A tyrosine on a helix marks one end of this binding site on a Lactobacillales protein annotated as a multidrug MFS transporter. Beyond it lie a nonpolar patch, several histidines and an arginine. The binder is a helical minibinder of 63 residues.

Target sequence: MIFVTVGTHEQQFNRLIEEIDKLKEEEIITSDVFIQVGFSDYHPQFCEWKQFLSYDEMNSLMKKSDTIITHGGPATFMNVIANGKKPVVVPRRKKFGEHVNDHQLDFCKRIVQEGYDLVVIEDIKEIRKHLIPSRSTTTKSNNERFVKQFSSLIAELVE

Starting binder: MTVKEKLKKLSDDELFNLMEKLEDYEKFSEYIVEYGGMDFKEFFEKVIGISEEIEELIDKYLN

Structure prediction before any mutation:
Amino acid sequence: MIFVTVGTHEQQFNRLIEEIDKLKEEEIITSDVFIQVGFSDYHPQFCEWKQFLSYDEMNSLMKKSDTIITHGGPATFMNVIANGKKPVVVPRRKKFGEHVNDHQLDFCKRIVQEGYDLVVIEDIKEIRKHLIPSRSTTTKSNNERFVKQFSSLIAELVE
Amino acid sequence: MTVKEKLKKLSDDELFNLMEKLEDYEKFSEYIVEYGGMDFKEFFEKVIGISEEIEELIDKYLN
């Protein structure tokens, strides 16, 4: 299945939601799709959707989805990487009224240059090329190693 | 009540929402990438322990 999340920013992100709904309508997407639409006022007609998710609901959807499409918030796309998957990231843009600036785009580009394994989509028409699941090919094993070591230590203390 | 004590009272939902609000601040986004994947309370305790600026920013959001 495909999971799409636009975050909880107050600005609209219909550019992403409408494109995915259209690709589902056209049967270019043949798998199940779930979209967290947040404050966006376009509500999908061909995909399941919810406005807001609990953190547990989001984690469940990230674990069971083969393809995960996110906005450019690192709290979200780094969570996808931590689940061993390669996120398809669509940064919110100032020119589309999706954010007050282009910080998400600029940060995503920097993170790709630092060797993190994510796809950054600027032109929404390109997203259809990235709907086939990809294995995460991370070069940032230090962060994953730290998380695993720390989690193991906590598990030993709690029992 | 200290920032650390305020953070301990927040649910995972509230902590994730706080992360989404703070990630527009570039230094905080850098911490998410560097220390992400930790338990949220441990992550926030780590970050406030190394940055007084971020601790002050969090305090403003929690007041």

Every structure and outcome here is computed rather than measured.

At the start, the binder's second helix sets Phe16 against target Tyr55, Met58 and Ala75, while its Glu20 and Glu23 supply hydrogen bonds. The third helix nests Val33 among nonpolar side chains and pairs Glu26 and Glu30 with target Arg110. Each round mutates the parent sequence, the best binder so far.

Is binding gained or reduced with Glu20→Tyr, Gly37→Ser and Met38→Leu?

Result: Greatly reduced, in the prediction. Binder Glu20 hydrogen-bonds to target Thr8 and His71, whereas the tyrosine leans on target Ala75 and Thr76. The binder shifts, and its Glu26 loses the salt bridge. Loop positions 37 and 38 make no lasting contact, so a bulky ring replacing a polar anchor is the likeliest cause.

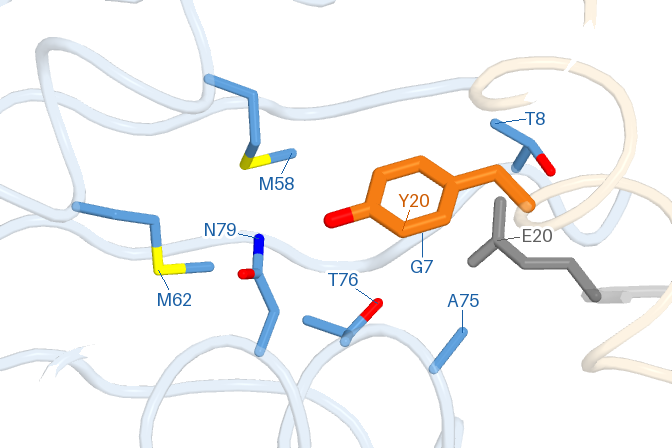
Glu20→Tyr near target Thr8, Ala75 and Thr76, with the old side chain gray, the new one orange and target residues blue. In every panel, a dashed line is a polar contact in that particular model; only those that persist from model to model count as bonds in the text.

Is Gly36→Ala worth synthesizing for tighter binding?

Result: Likely yes, as predicted binding improves. The loop glycine has no steady contact, but alanine reaches target Met78, plausibly extending the nonpolar interface with its methyl group. This becomes the parent sequence.

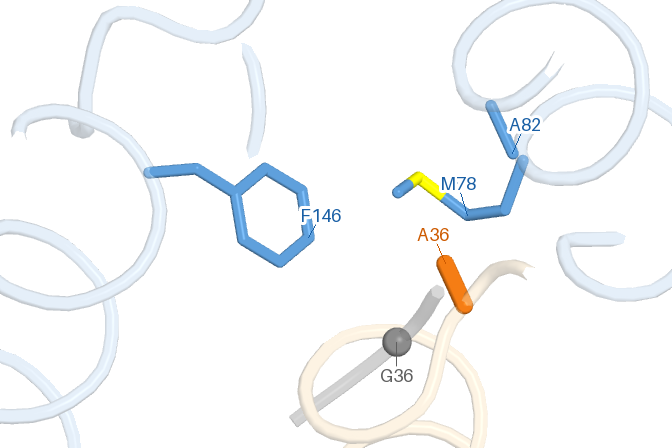
Gly36→Ala beside target Met78 and Ala82.

What happens to binding if Glu23→Pro is introduced?

Result: Predicted binding falls sharply, and the binder cannot be placed reliably. Its Glu23 lies against target Gly73 and Pro74 and hydrogen-bonds to the Ala75 backbone. Proline cannot make that side-chain bond and may also distort the second helix.

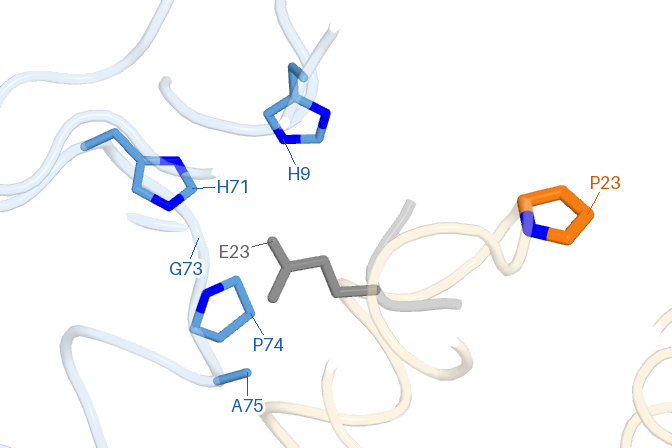
Glu23→Pro, overlaid on the parent pose, by target Gly73, Pro74 and Ala75.

Do Asp13→Ser and Ser29→Ala strengthen binding?

Result: Yes, modelled binding strengthens, and both carry forward. Binder Ser13 keeps the aspartate's hydrogen bond to the target Tyr55 backbone but leaves target Ser54. Binder position 29 still meets target Phe107, and binder Phe16 now reaches target Thr76. Alanine may suit the aromatic neighbour, though this round cannot separate the mutations.

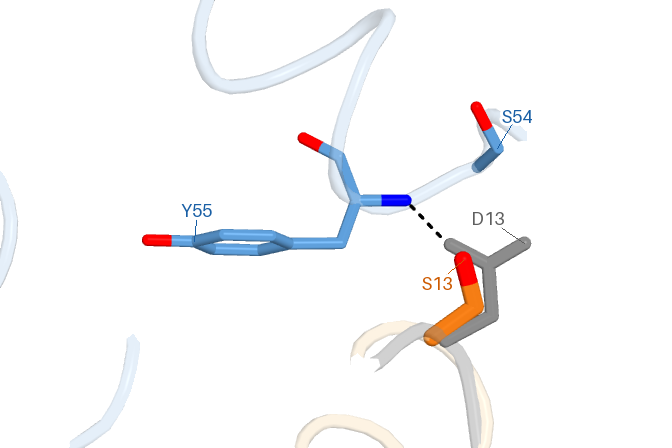
Asp13→Ser by target Ser54 and Tyr55, with the old binder overlaid on the new pose.

Do Ala29→Trp and Lys41→Ile do anything to binding?

Result: Yes, they are predicted to weaken it severely, leaving no dependable pose. Binder Ala29 sits against target Phe107, where tryptophan probably lacks room. Binder Lys41, in the fourth helix, has no steady contact to lose.

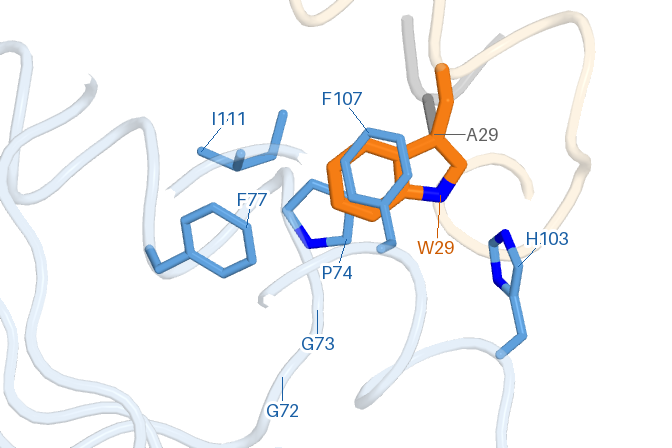
Ala29→Trp, overlaid on the parent pose, near target Pro74, His103 and Phe107.

Is binding gained or reduced with Ser51→Asp?

Result: Neither, by the prediction. Both residues at this loop position stay clear of the target, and the parent sequence stands.

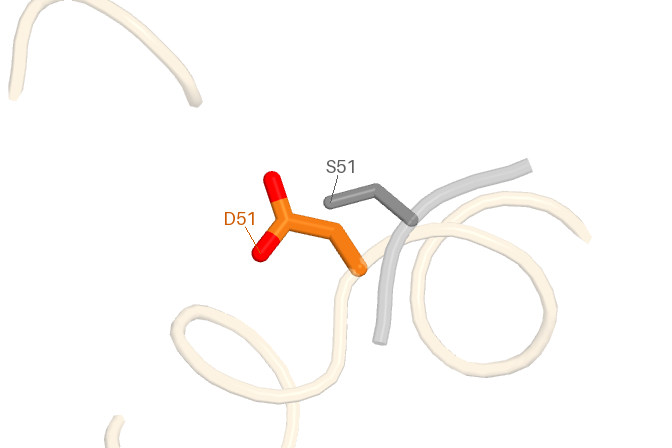
Ser51→Asp, with no target residue close enough to draw.

Would Asp24→Thr be worth making for a tighter binder?

Result: Probably not, as computed binding looks unchanged. The loop aspartate hydrogen-bonds to target His99, while threonine only grazes target His9, His99 and His103. That bond seems dispensable, though aspartate stays.

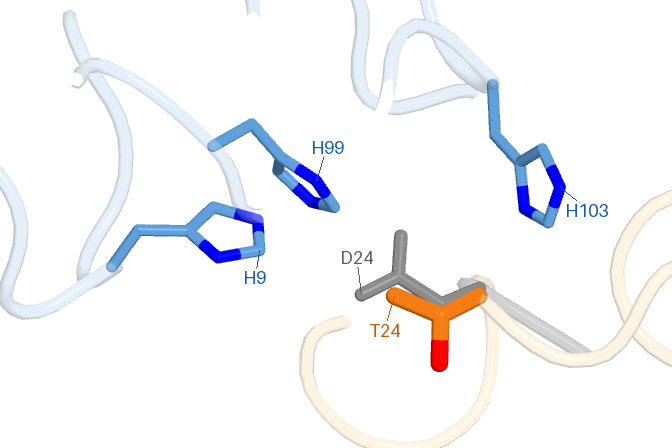
Asp24→Thr among target His9, His99 and His103.

Suppose Leu7→Gly, Glu26→Leu and Gly37→Glu arrive together. What happens to binding?

Result: It drops steeply in the model, with no trustworthy pose. Leucine cannot form the salt bridge from binder position 26 to target Arg110, glycine may loosen the first helix, and position 37 gains a charge near target Ala82. Any of these could contribute.

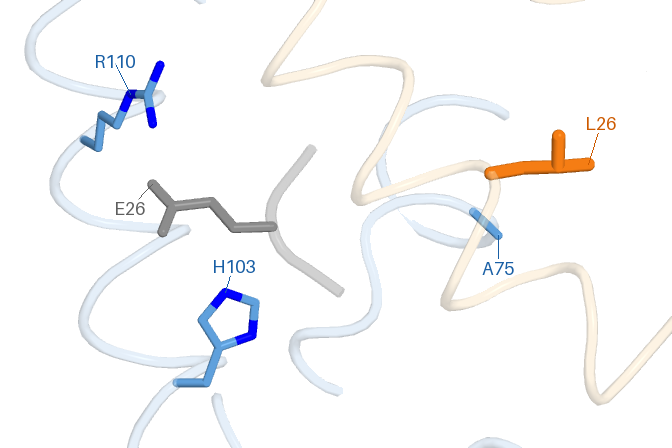
Glu26→Leu, overlaid on the parent pose, near target His103 and Arg110.

Do Asp39→Ala, Phe40→Pro and Gly49→Ser strengthen binding?

Result: Yes, predicted binding improves, and all three join the parent sequence. Proline takes over phenylalanine's contact with target Tyr55, which binder Ala39 now brushes and binder Asp12 now rests against. Binder position 49 remains out of contact, and binder Ile32 loses target Met78. Proline may suit the start of the fourth helix, but no single mutation can take the credit.

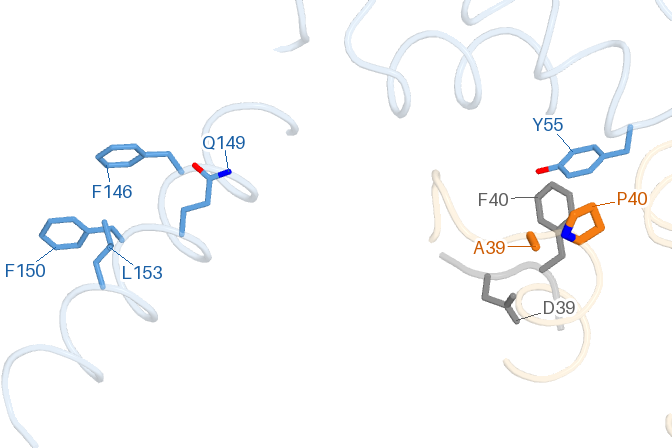
Phe40→Pro and Asp39→Ala near target Tyr55, Phe146 and Phe150.

Do Glu23→Trp and Asp24→Leu affect binding at all?

Result: Yes, expected binding is far weaker, and no convincing complex emerges. Both side chains lose the carboxylates that bond to the target's Ala75 backbone and His99. Since binder position 24 tolerates threonine, suspicion falls mainly on position 23.

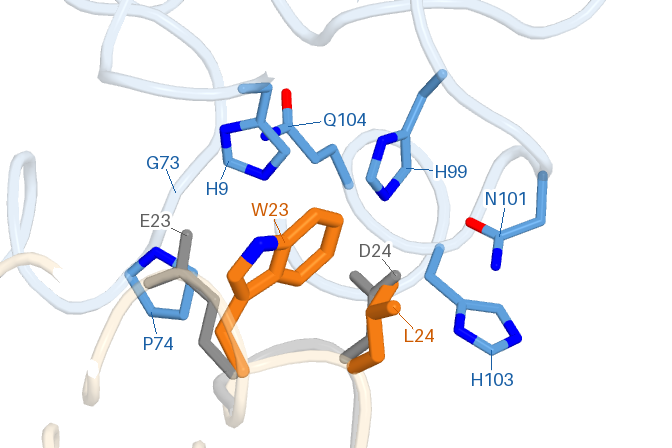
Glu23→Trp and Asp24→Leu, overlaid on the parent pose, near target Pro74, His99 and His103.

Is binding gained or reduced with Ala29→Ser and Glu30→Asp?

Result: Predicted binding is about level, so neither is kept. Serine still meets target Phe107, and the shorter aspartate preserves the salt bridge to target Arg110 without lying along it. Small size at binder position 29 and negative charge at 30 appear sufficient.

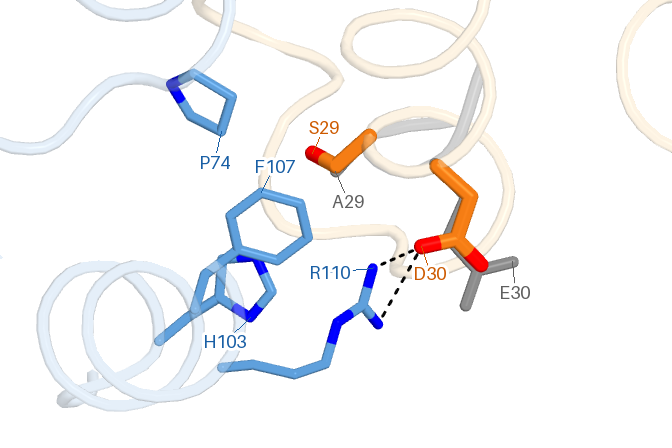
Glu30→Asp and Ala29→Ser beside target Phe107 and Arg110.

Is a variant with Asp24→Gln and Val33→Phe worth synthesizing?

Result: No, it is predicted to bind worse. Glutamine loses the bond to target His99. Valine fits among target Met78, Phe107, Ile111 and Tyr116, while phenylalanine gives up Tyr116 and spreads onto Pro74, Phe77 and Arg110. Binder Glu30 also stops resting against that arginine, which suggests crowding.

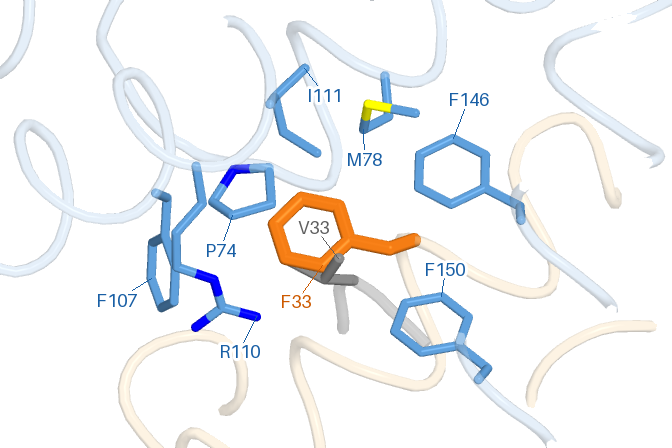
Val33→Phe among target Met78, Phe107, Arg110 and Ile111.

What happens to binding with Asp24→Gln alone?

Result: Computed binding stays put, as does the parent sequence. Glutamine gives up target His99 and only skims His103 at little apparent cost, which points to Val33→Phe as the liability in the previous round.

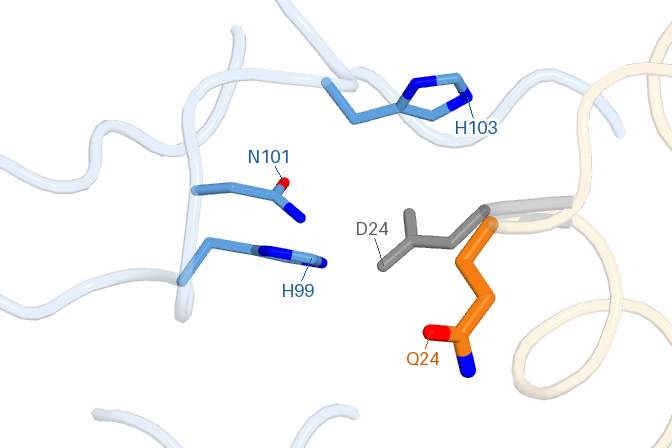
Asp24→Gln near target His99, Asn101 and His103.

Does Glu26→Asp strengthen binding?

Result: No, modelled binding stays about the same, and glutamate remains. The salt bridge to target Arg110 gives way to a hydrogen bond with target His103, so either polar contact seems to serve.

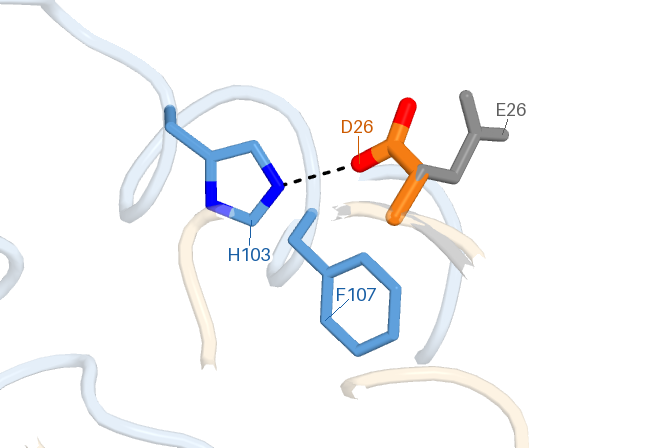
Glu26→Asp by target His103 and Phe107, with the old binder overlaid on the new pose.

Do Asp12→Ile, Phe16→Leu and Ala39→Gly make any difference to binding?

Result: Yes, they weaken it greatly in the prediction. Binder Phe16 spans target Tyr55, Met58, Ala75 and Thr76, but leucine reaches only Tyr55. Binder position 12 still touches that tyrosine, while position 39 loses its light contact and Ser13 its hydrogen bond. An underfilled pocket is a plausible cause, though it is not isolated.

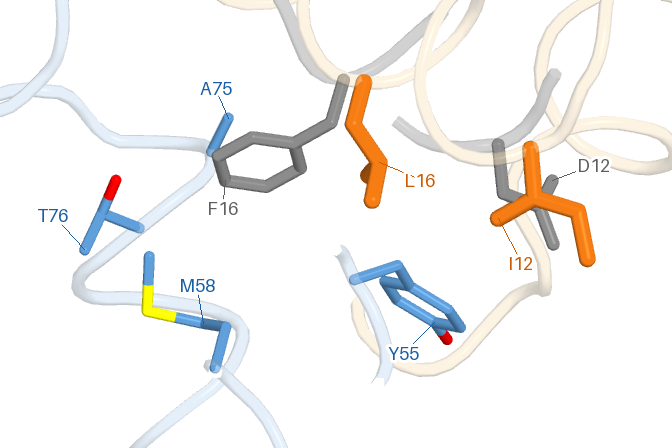
Phe16→Leu and Asp12→Ile by target Tyr55, Met58, Ala75 and Thr76.

Is binding gained or reduced with the binder mutations Glu26→Ile, Glu42→Asp and Glu55→Tyr?

Result: Heavily reduced in the model, with no reliable placement. Binder positions 42 and 55, in the fourth and fifth helices, have no steady contact in the parent. A nonpolar residue at 26, facing target Arg110, is again suspect, although effects on the fold remain possible.

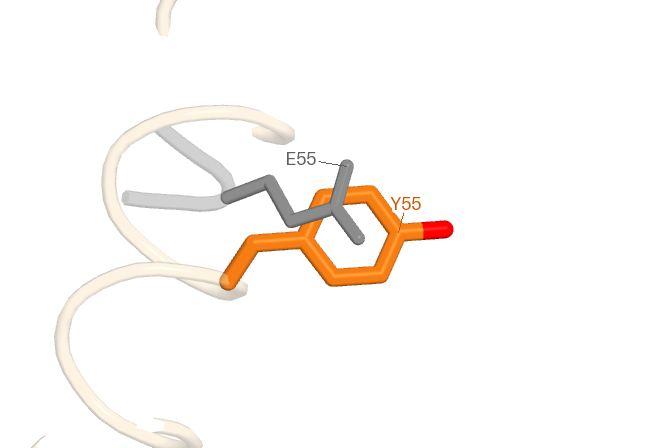
Binder Glu55→Tyr, overlaid on the parent pose, with no target residue close enough to draw.

Are Phe16→Met and Ala36→Gly worth making for tighter binding?

Result: No, the variant is expected to bind far worse. Methionine, like leucine, retains only target Tyr55, and glycine surrenders target Met78. Binder Glu20 also loses its bond to target His71. Both mutations probably cost nonpolar packing.

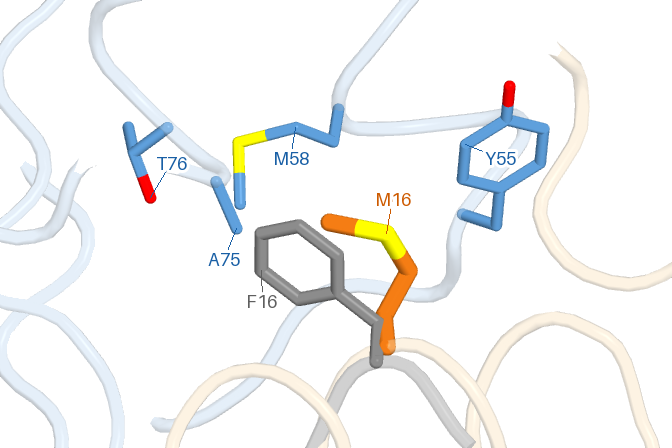
Phe16→Met by target Tyr55, Met58, Ala75 and Thr76.

The best design comes from the ninth round and carries Asp13→Ser, Ser29→Ala, Gly36→Ala, Asp39→Ala, Phe40→Pro and Gly49→Ser. Its predicted binding is far better than the starting binder's, and its interface is modelled with confidence.

Final binder: MTVKEKLKKLSDSELFNLMEKLEDYEKFAEYIVEYAGMAPKEFFEKVISISEEIEELIDKYLN

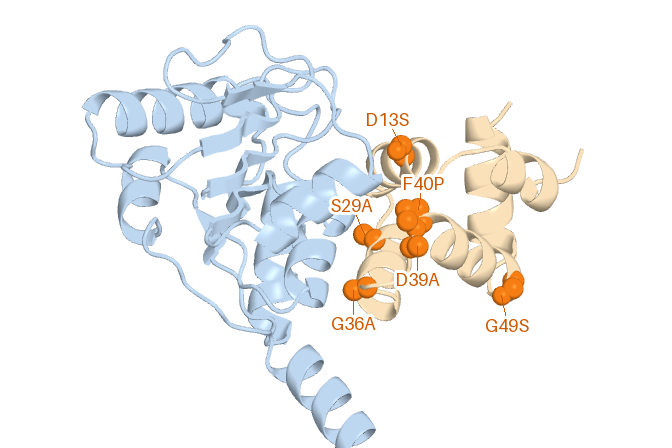
The final complex, with the target pale blue, the binder pale orange and side chains that differ from the start as orange spheres.

The predictions favor nonpolar side chains matched to the space available. Binder position 16 does best with phenylalanine spanning target Tyr55, Met58, Ala75 and Thr76, and position 33 with a compact valine among target Met78, Phe107, Ile111 and Tyr116. A small residue at binder position 29 suits target Phe107, and alanine at 36 reaches target Met78. Binder Ser13 and Pro40 sit well by target Tyr55, though neither is tested alone.

For polar contacts, they favor binder Glu20 facing target Thr8 and His71, binder Glu23 at the target Ala75 backbone, and acidic residues at binder positions 26 and 30 near target Arg110. Binder position 24 accepts several polar side chains. The changes to avoid, mostly inferred from combined mutations, are bulky rings at 20, 23, 29 or 33, proline at 23, nonpolar residues at 26, and leucine or methionine at 16.